Substitutions in a nanobody designed against a streptococcal DUF1934 protein

Target, a DUF1934 family protein from an unclassified Streptococcus (possibly one domain of it): MTSIPLKENLFREKMTAVRIVHAETGQLLGSANSMDFYPNTLSLFAIVDFFKIKPRTNYVLTVTVILPENGANLLYATRVNLEEEKINYRDEQGYGLANGSFDFQLSLNTKTDCLLLFSLIDEEGNELDTAYNYFKFI

Starting binder, a 116-residue nanobody: EVQLVESGGGLVQAGGSLRLFCAASGFTISTSLMAWLRQAPGKRREWVALIAGNGKTDYADSVKDRFTISRDNAKNTVSLQMNSLKPEDTAIYFCARWTPLRPMLWGQGTQVTVSS

Folding the sequences together gives this model.
């Protein structure tokens, strides 16, 4: 019996979940969103659940908006470096579970489909994981 | 052709300064995440500084307050001002562009050597 080998990093340094909420109300950003007017700017809050990240390690997390007519634009980039006390259920090599949160703004000039792309990058510049979050703005 | 070309490396005494330049061709840097990374002999590569399209910057703790990343959109260049250099800053310095859903683009690197 021959099994298919798994790719490296399938079970470490991933984003299990990304939740995006309106900063003012705490309600989840819906897959379809009616806006009072355009242009408009939303204040959003992201909660990112990390799977098996290492303490005292400089990751980079990015948020990119992709719009059909405008291509990709980076909205947010930050260092993620957590102390051991923020990381739960650590294994023998120190990898464990954590979350982080941050606010950002999304500016929309007109109704559109929207992809918010979250990327996790290690200290050597390798892209570890990518999360895709699709929204429609009406 | 899309490429990054670094320049400005060299030999400098501890406490001195250098400015690195990264010229981009084939794309516009103003909307990209640009970064400097470095690799010292026998060590893994590490990020040093980044600059986002909106102008936000961030730095590794080891270089914070000594290094400054900046961008010149008119010249399509990114630069790294390095002040108060220490021997541990000796490394090959790489300019890089991160683009979502694309492989990271790297320059060839420029050597910085800080003598005591």

The site lies mostly on the target's strands. It includes nonpolar side chains (Val60, Ile66, Leu74, Ala77, Leu117, Ile121), the rings of Tyr76 and Tyr132, several threonines, Ser119 and Arg79, along with an acidic loop running from Asp122 to Glu127.

All structures and binding effects described here are computed, and none is measured. Residues are numbered sequentially along each chain, not by an antibody scheme. Every substitution is in the binder, whose three variable loops are called CDR1, CDR2 and CDR3. Each step modifies the running best, initially the starting design, which has no reliable placement on the target.

1. Rank L101F against the starting design: which binds the target more strongly? Result: The variant is predicted to be stronger and becomes the running best. With phenylalanine at this CDR3 position, the binder takes up a defined pose, its new ring resting on target Leu117. The broader side chain probably covers this nonpolar spot better than leucine can.

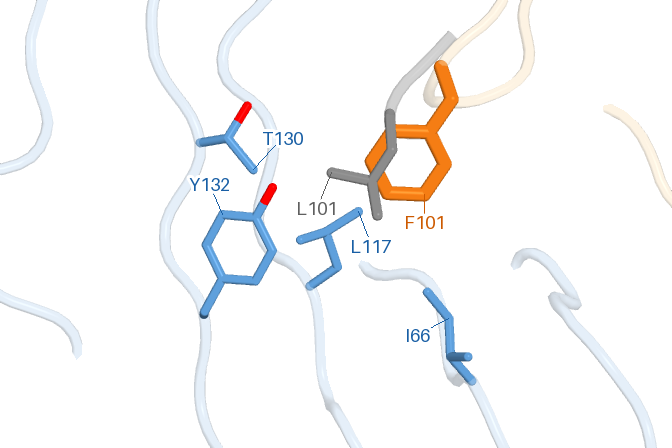
L101F near target Ile66, Leu117, Thr130 and Tyr132, with the old side chain gray, the new one orange and the target's residues blue. Here and below, any dashes link polar atoms that lie close in one sampled model; some don't hold up in repeat predictions, and the text doesn't count them.

2. Is the effect of F101V on affinity enhancing, neutral or detrimental? Result: Strongly detrimental in the prediction, so Phe101 stays. The contact with target Leu117 gives way to a complex that cannot be modelled with confidence. Valine is also hydrophobic, but is probably too short to stand in for the ring.

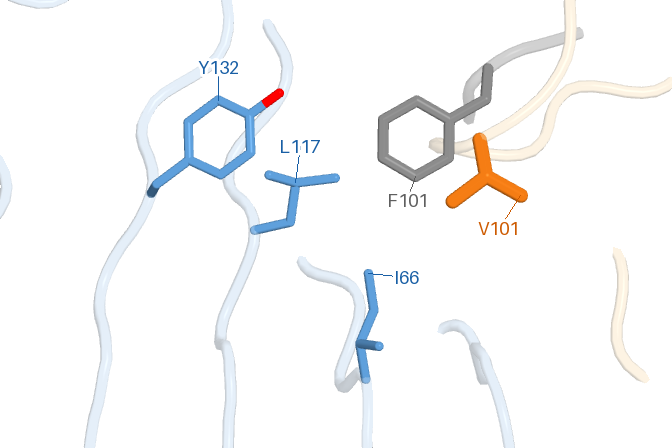
F101V beside target Ile66, Leu117 and Tyr132.

3. Will G53A + F101L let the binder engage the target more strongly? Result: No, it is expected to bind less strongly, and the pair is dropped. Beforehand, Gly53 in CDR2 grazes target Leu74 and Phe101 lies against target Leu117; afterward, the pose is uncertain. Undoing step 1 could account for the loss, so the alanine's own effect is unknown.

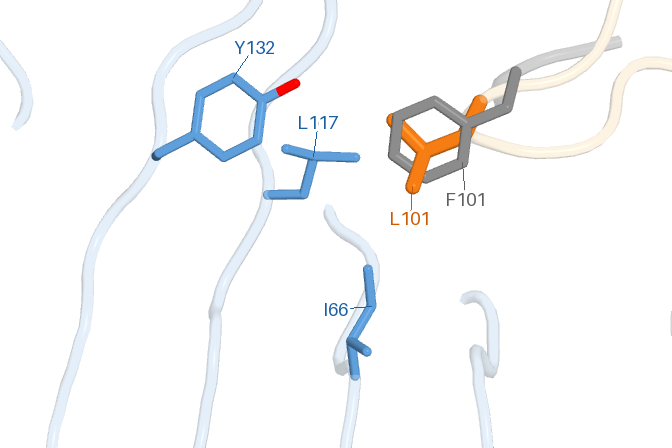
F101L with target Ile66, Leu117 and Tyr132.

4. Is S32A + A52L an improvement over the running best? Result: Yes, a large predicted improvement, and both substitutions are carried forward. Position 32 in CDR1 only brushes target Leu74 with either side chain. In CDR2, Ala52 hardly reaches the target, whereas Leu52 sits against its Leu74, Tyr76 and Ala77. That added nonpolar contact plausibly outweighs packing lost by binder Leu33 and Asp58, though neither substitution is tested alone.

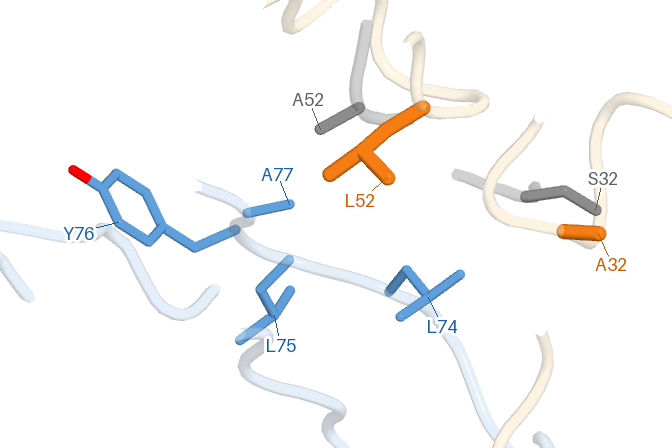
S32A and A52L near target Leu74, Leu75, Tyr76 and Ala77.

5. If L52Q + F101L is introduced, does binding go down? Result: Yes, predicted binding drops, and the running best stands. Binder Gln52 touches target Ala77 and hydrogen-bonds to its backbone, but gives up the packing on Leu74 and Tyr76. Binder Phe101 by now spans target Ile66, Leu117 and Tyr132, of which leucine keeps only Leu117. Thinner packing at either position could contribute.

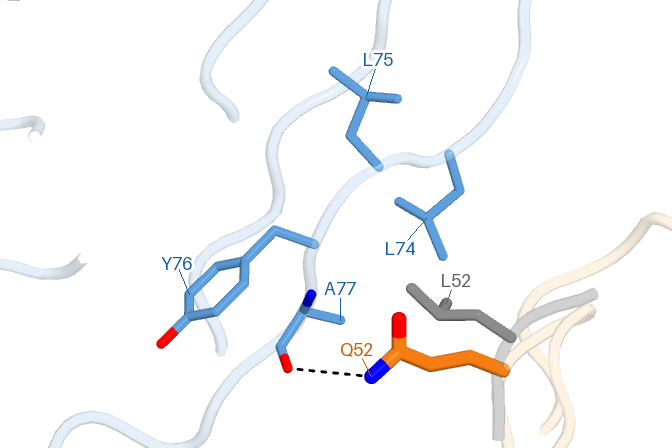
L52Q beside target Leu74, Leu75, Tyr76 and Ala77.

6. Does W98L hurt or help binding to the target? Result: It hurts badly in the model and is discarded. Trp98 in CDR3 stretches across target Thr62, Leu74, Ser119, Ile121 and Glu127. With leucine, no dependable pose emerges, which suggests that a smaller hydrophobic group cannot bridge this wide surface.

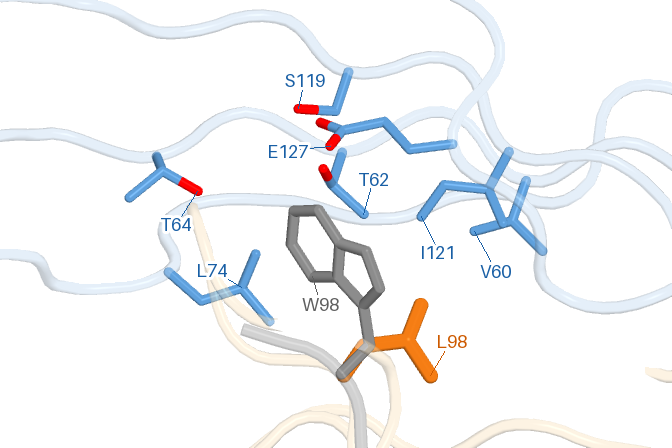
W98L among target residues including Thr62, Leu74, Ser119, Ile121 and Glu127.

7. Which binds more strongly, W98K or the running best? Result: The running best, by a wide computed margin, so it stays. Binder Lys98 lies against target Ile121 and forms a salt bridge with Glu127, but loses the tryptophan's contacts with Thr62, Leu74 and Ser119. Hydrogen bonds from binder Asn54 and Lys56 to the target backbone also disappear. A charge pair seems a poor trade for the broad ring.

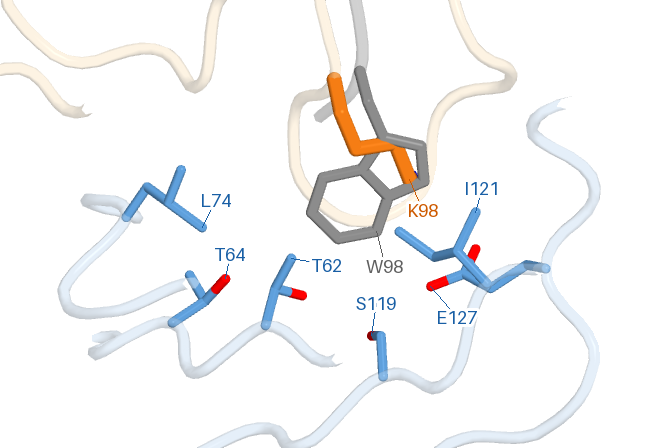
W98K near target Thr62, Leu74, Ser119, Ile121 and Glu127.

8. How should W98Y be classified: enhancing, neutral or detrimental? Result: Highly detrimental to predicted affinity, and Trp98 is retained. Tyrosine looks reasonable locally, touching target Thr62, Leu74 and Ile121 and hydrogen-bonding to Ser119 and Glu127. Elsewhere, however, binder Leu50, Asn54 and Trp106 lose contacts. The smaller ring may seat the binder differently, though the contacts only partly explain so large a loss.

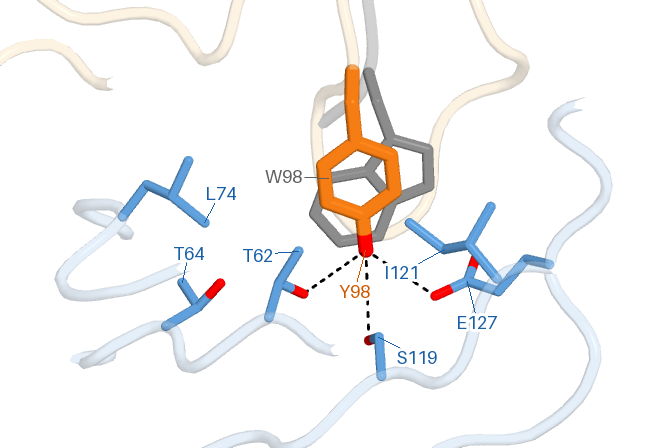
W98Y with target Thr62, Leu74, Ser119, Ile121 and Glu127.

9. Will F101L alone make the binder engage more strongly? Result: No, far less strongly by prediction, so Phe101 remains. Leucine again holds target Leu117 while missing Ile66 and Tyr132, supporting the idea that the ring's reach matters. Since this substitution is so costly alone, the decline in step 5 cannot be pinned on binder Gln52.

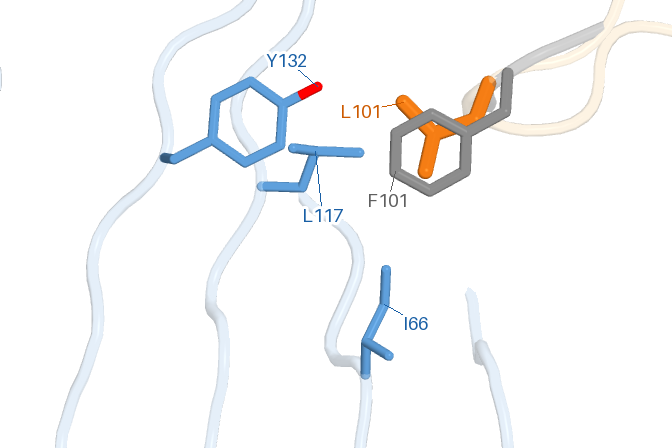
F101L next to target Ile66, Leu117 and Tyr132.

10. Does Y59F improve on the running best? Result: No, its modelled binding is on par, and it is not adopted. This CDR2 residue hydrogen-bonds to target Arg79 through its own backbone, so the bond survives removal of the side-chain hydroxyl. Binder Lys56 loses its bond to target Ala77, and binder Phe101 its contact with target Tyr132, at no evident cost.

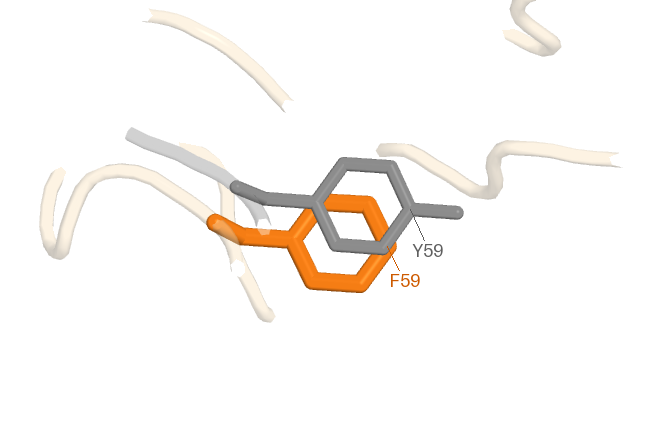
Y59F, with no target residue near enough to be drawn.

11. With L33I + L52Y introduced, does binding fall? Result: Yes, it is predicted to fall sharply, and neither is kept. Leu33 in CDR1 only skims the target, while binder Leu52 fits against its Leu74, Tyr76 and Ala77. The variant cannot be placed reliably. Tyrosine may be too bulky here, or isoleucine's branching may disturb CDR1; the pair leaves this unresolved.

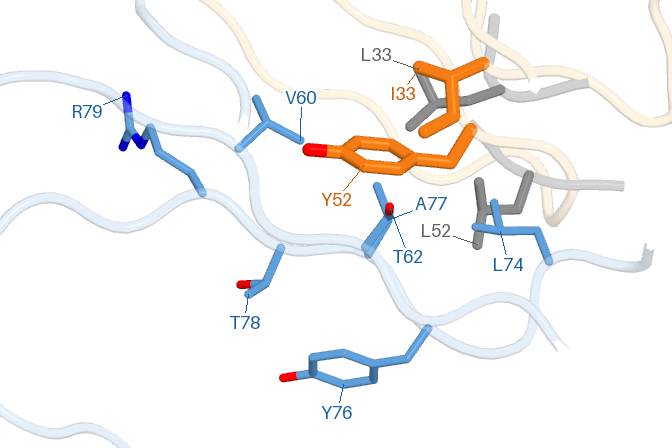
L33I and L52Y near target residues including Val60, Thr62, Leu74, Tyr76 and Ala77.

12. Does W98M help binding or hurt it? Result: It hurts greatly in the calculation, so Trp98 stays. The packing that extends from target Thr62 to Glu127 is replaced by an uncertain pose. Methionine is nonpolar and flexible, but presumably cannot mimic the wide, rigid face of tryptophan.

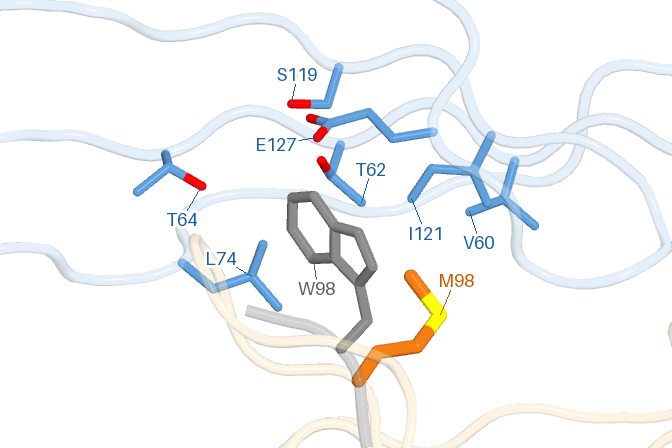
W98M among target Val60, Thr62, Thr64, Leu74, Ser119, Ile121 and Glu127.

13. Rank L52R against the running best: which is stronger? Result: The running best is predicted to bind much more strongly and keeps its place. With arginine, the binder has no convincing position on the target. A long, charged side chain is probably hard to accommodate where leucine meets target Leu74, Tyr76 and Ala77, none of which offers an opposite charge.

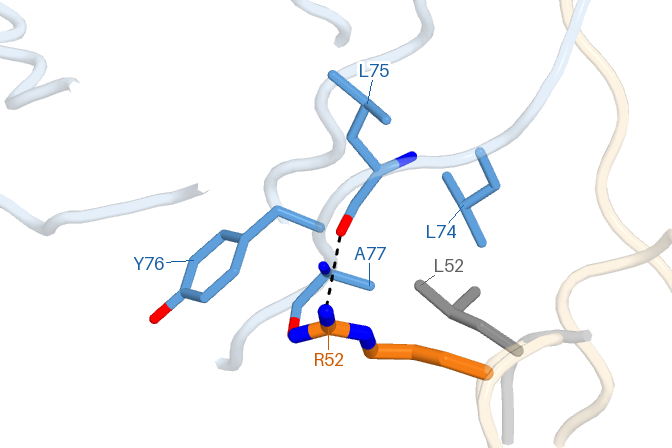
L52R beside target Leu74, Leu75, Tyr76 and Ala77.

14. Is D58E + F101Y enhancing, neutral or detrimental? Result: Severely detrimental to computed affinity, and the pair is set aside. Asp58 in CDR2 hydrogen-bonds to target Thr78 and the backbone of Arg79, while the longer glutamate merely rests on Thr78. Binder Tyr101 keeps target Ile66 but loses Leu117 and Tyr132, perhaps because its hydroxyl suits that nonpolar patch poorly. Both changes are chemically modest, and either could be responsible.

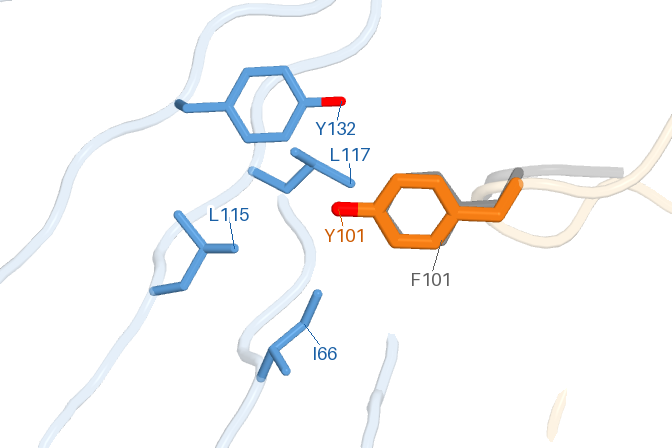
F101Y near target Ile66, Leu115, Leu117 and Tyr132.

15. Will K56I let the binder hold the target more strongly? Result: Yes, more strongly according to the prediction, and it becomes the running best. Lys56 in CDR2 lies against target Tyr76 and hydrogen-bonds to the backbone of Ala77. Isoleucine keeps only the Tyr76 contact. A branched, uncharged side chain may be a better partner for that ring, and step 10 already suggests that the bond is dispensable.

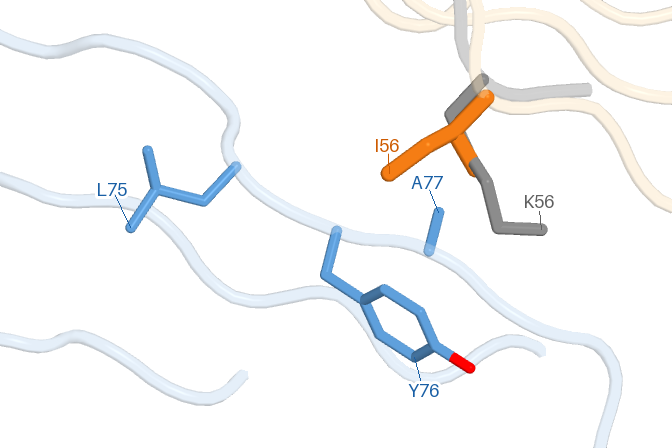
K56I with target Leu75, Tyr76 and Ala77.

16. Is L52D + T99Q an improvement over the running best? Result: No, it is a major setback for predicted binding and is not kept. Binder Asp52 makes only glancing contact with target Leu74 through Ala77, where leucine packs, and binder Ile56 and Trp98 lose target Tyr76 and Leu74, respectively. Position 99 in CDR3 has no persistent target contact either way. The charge at 52 is the likelier cause, although an effect of Gln99 on loop shape cannot be excluded.

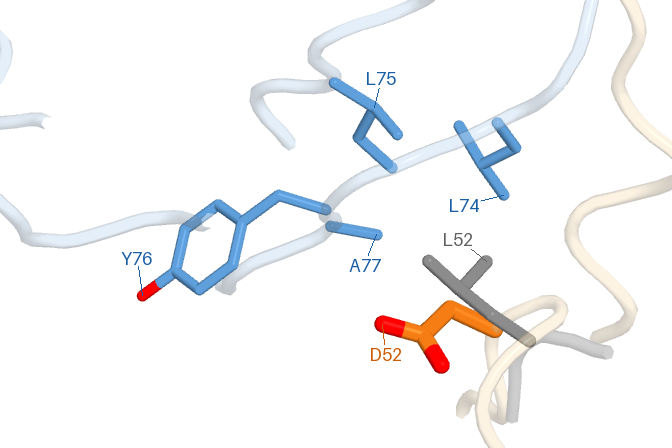
L52D next to target Leu74, Leu75, Tyr76 and Ala77.

17. If D58W + F101D goes in, does binding go down? Result: Yes, modelled binding drops steeply, leaving the running best unchanged. Binder Trp58 leans on target Arg79 but lacks the aspartate's hydrogen bonds, and neighboring binder Tyr59 loses its backbone bond to that arginine. Binder Asp101 finds no lasting contact where phenylalanine covers target Ile66 and Leu117. Polar and nonpolar contacts vanish together, so their shares of the loss are unknown.

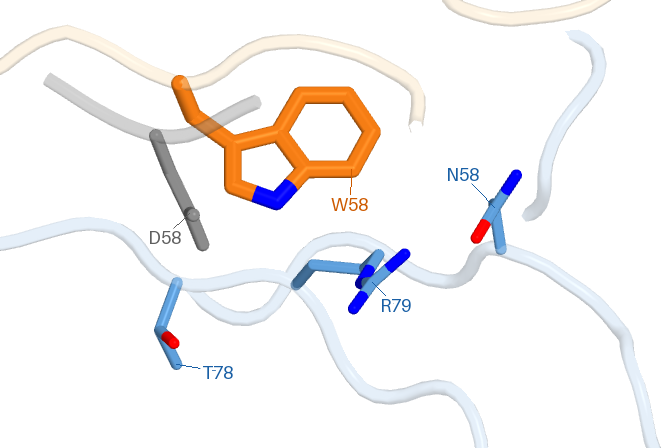
D58W near target Asn58, Thr78 and Arg79.

The best design overall comes from step 15 and carries S32A + A52L + K56I + L101F. It is predicted to bind far better than the start, with a confidently modelled interface.

Final sequence: EVQLVESGGGLVQAGGSLRLFCAASGFTISTALMAWLRQAPGKRREWVALILGNGITDYADSVKDRFTISRDNAKNTVSLQMNSLKPEDTAIYFCARWTPFRPMLWGQGTQVTVSS

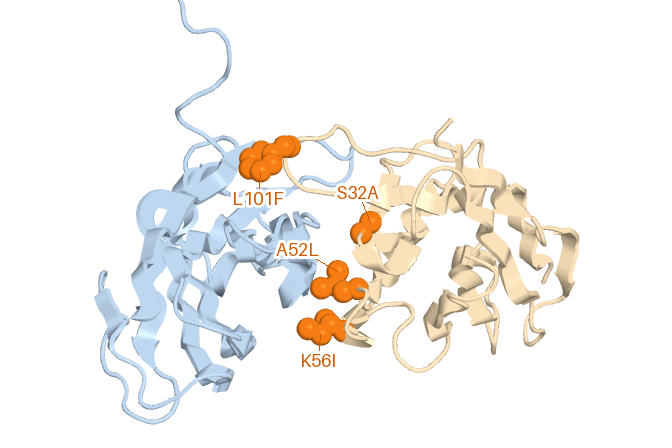
The whole final complex, with the target pale blue, the binder pale orange and the side chains that differ from the start as orange spheres.

What does this target want from a binder? The predictions favor well-fitted hydrophobic side chains across its strands. In CDR3, that means tryptophan at 98, covering target Thr62, Leu74, Ser119 and Ile121, and phenylalanine at 101, against target Ile66 and Leu117. In CDR2, they favor leucine at 52 (introduced together with Ala32) on target Leu74, Tyr76 and Ala77, and isoleucine at 56 on target Tyr76.

The favored design also keeps polar contacts around this packing. Binder Asn54 bonds to the backbone of target Leu75, and binder Asp58 to target Thr78 and Arg79. Binder position 59 acts through its backbone and accepts tyrosine or phenylalanine. The framework, untested by substitution, takes part too: its Trp47 lies on target Val60 and Ile121, and its Arg44 and Asp61 form salt bridges with target Glu123 and Arg79, respectively.

The predictions argue against smaller residues at binder position 98, leucine or valine at 101, and arginine at 52. Aspartate or tyrosine at 52 or 101, and glutamate or tryptophan at 58, also fare poorly, though only tested in pairs. On this surface, a new hydrogen bond or salt bridge is not expected to make up for losing a well-fitted ring.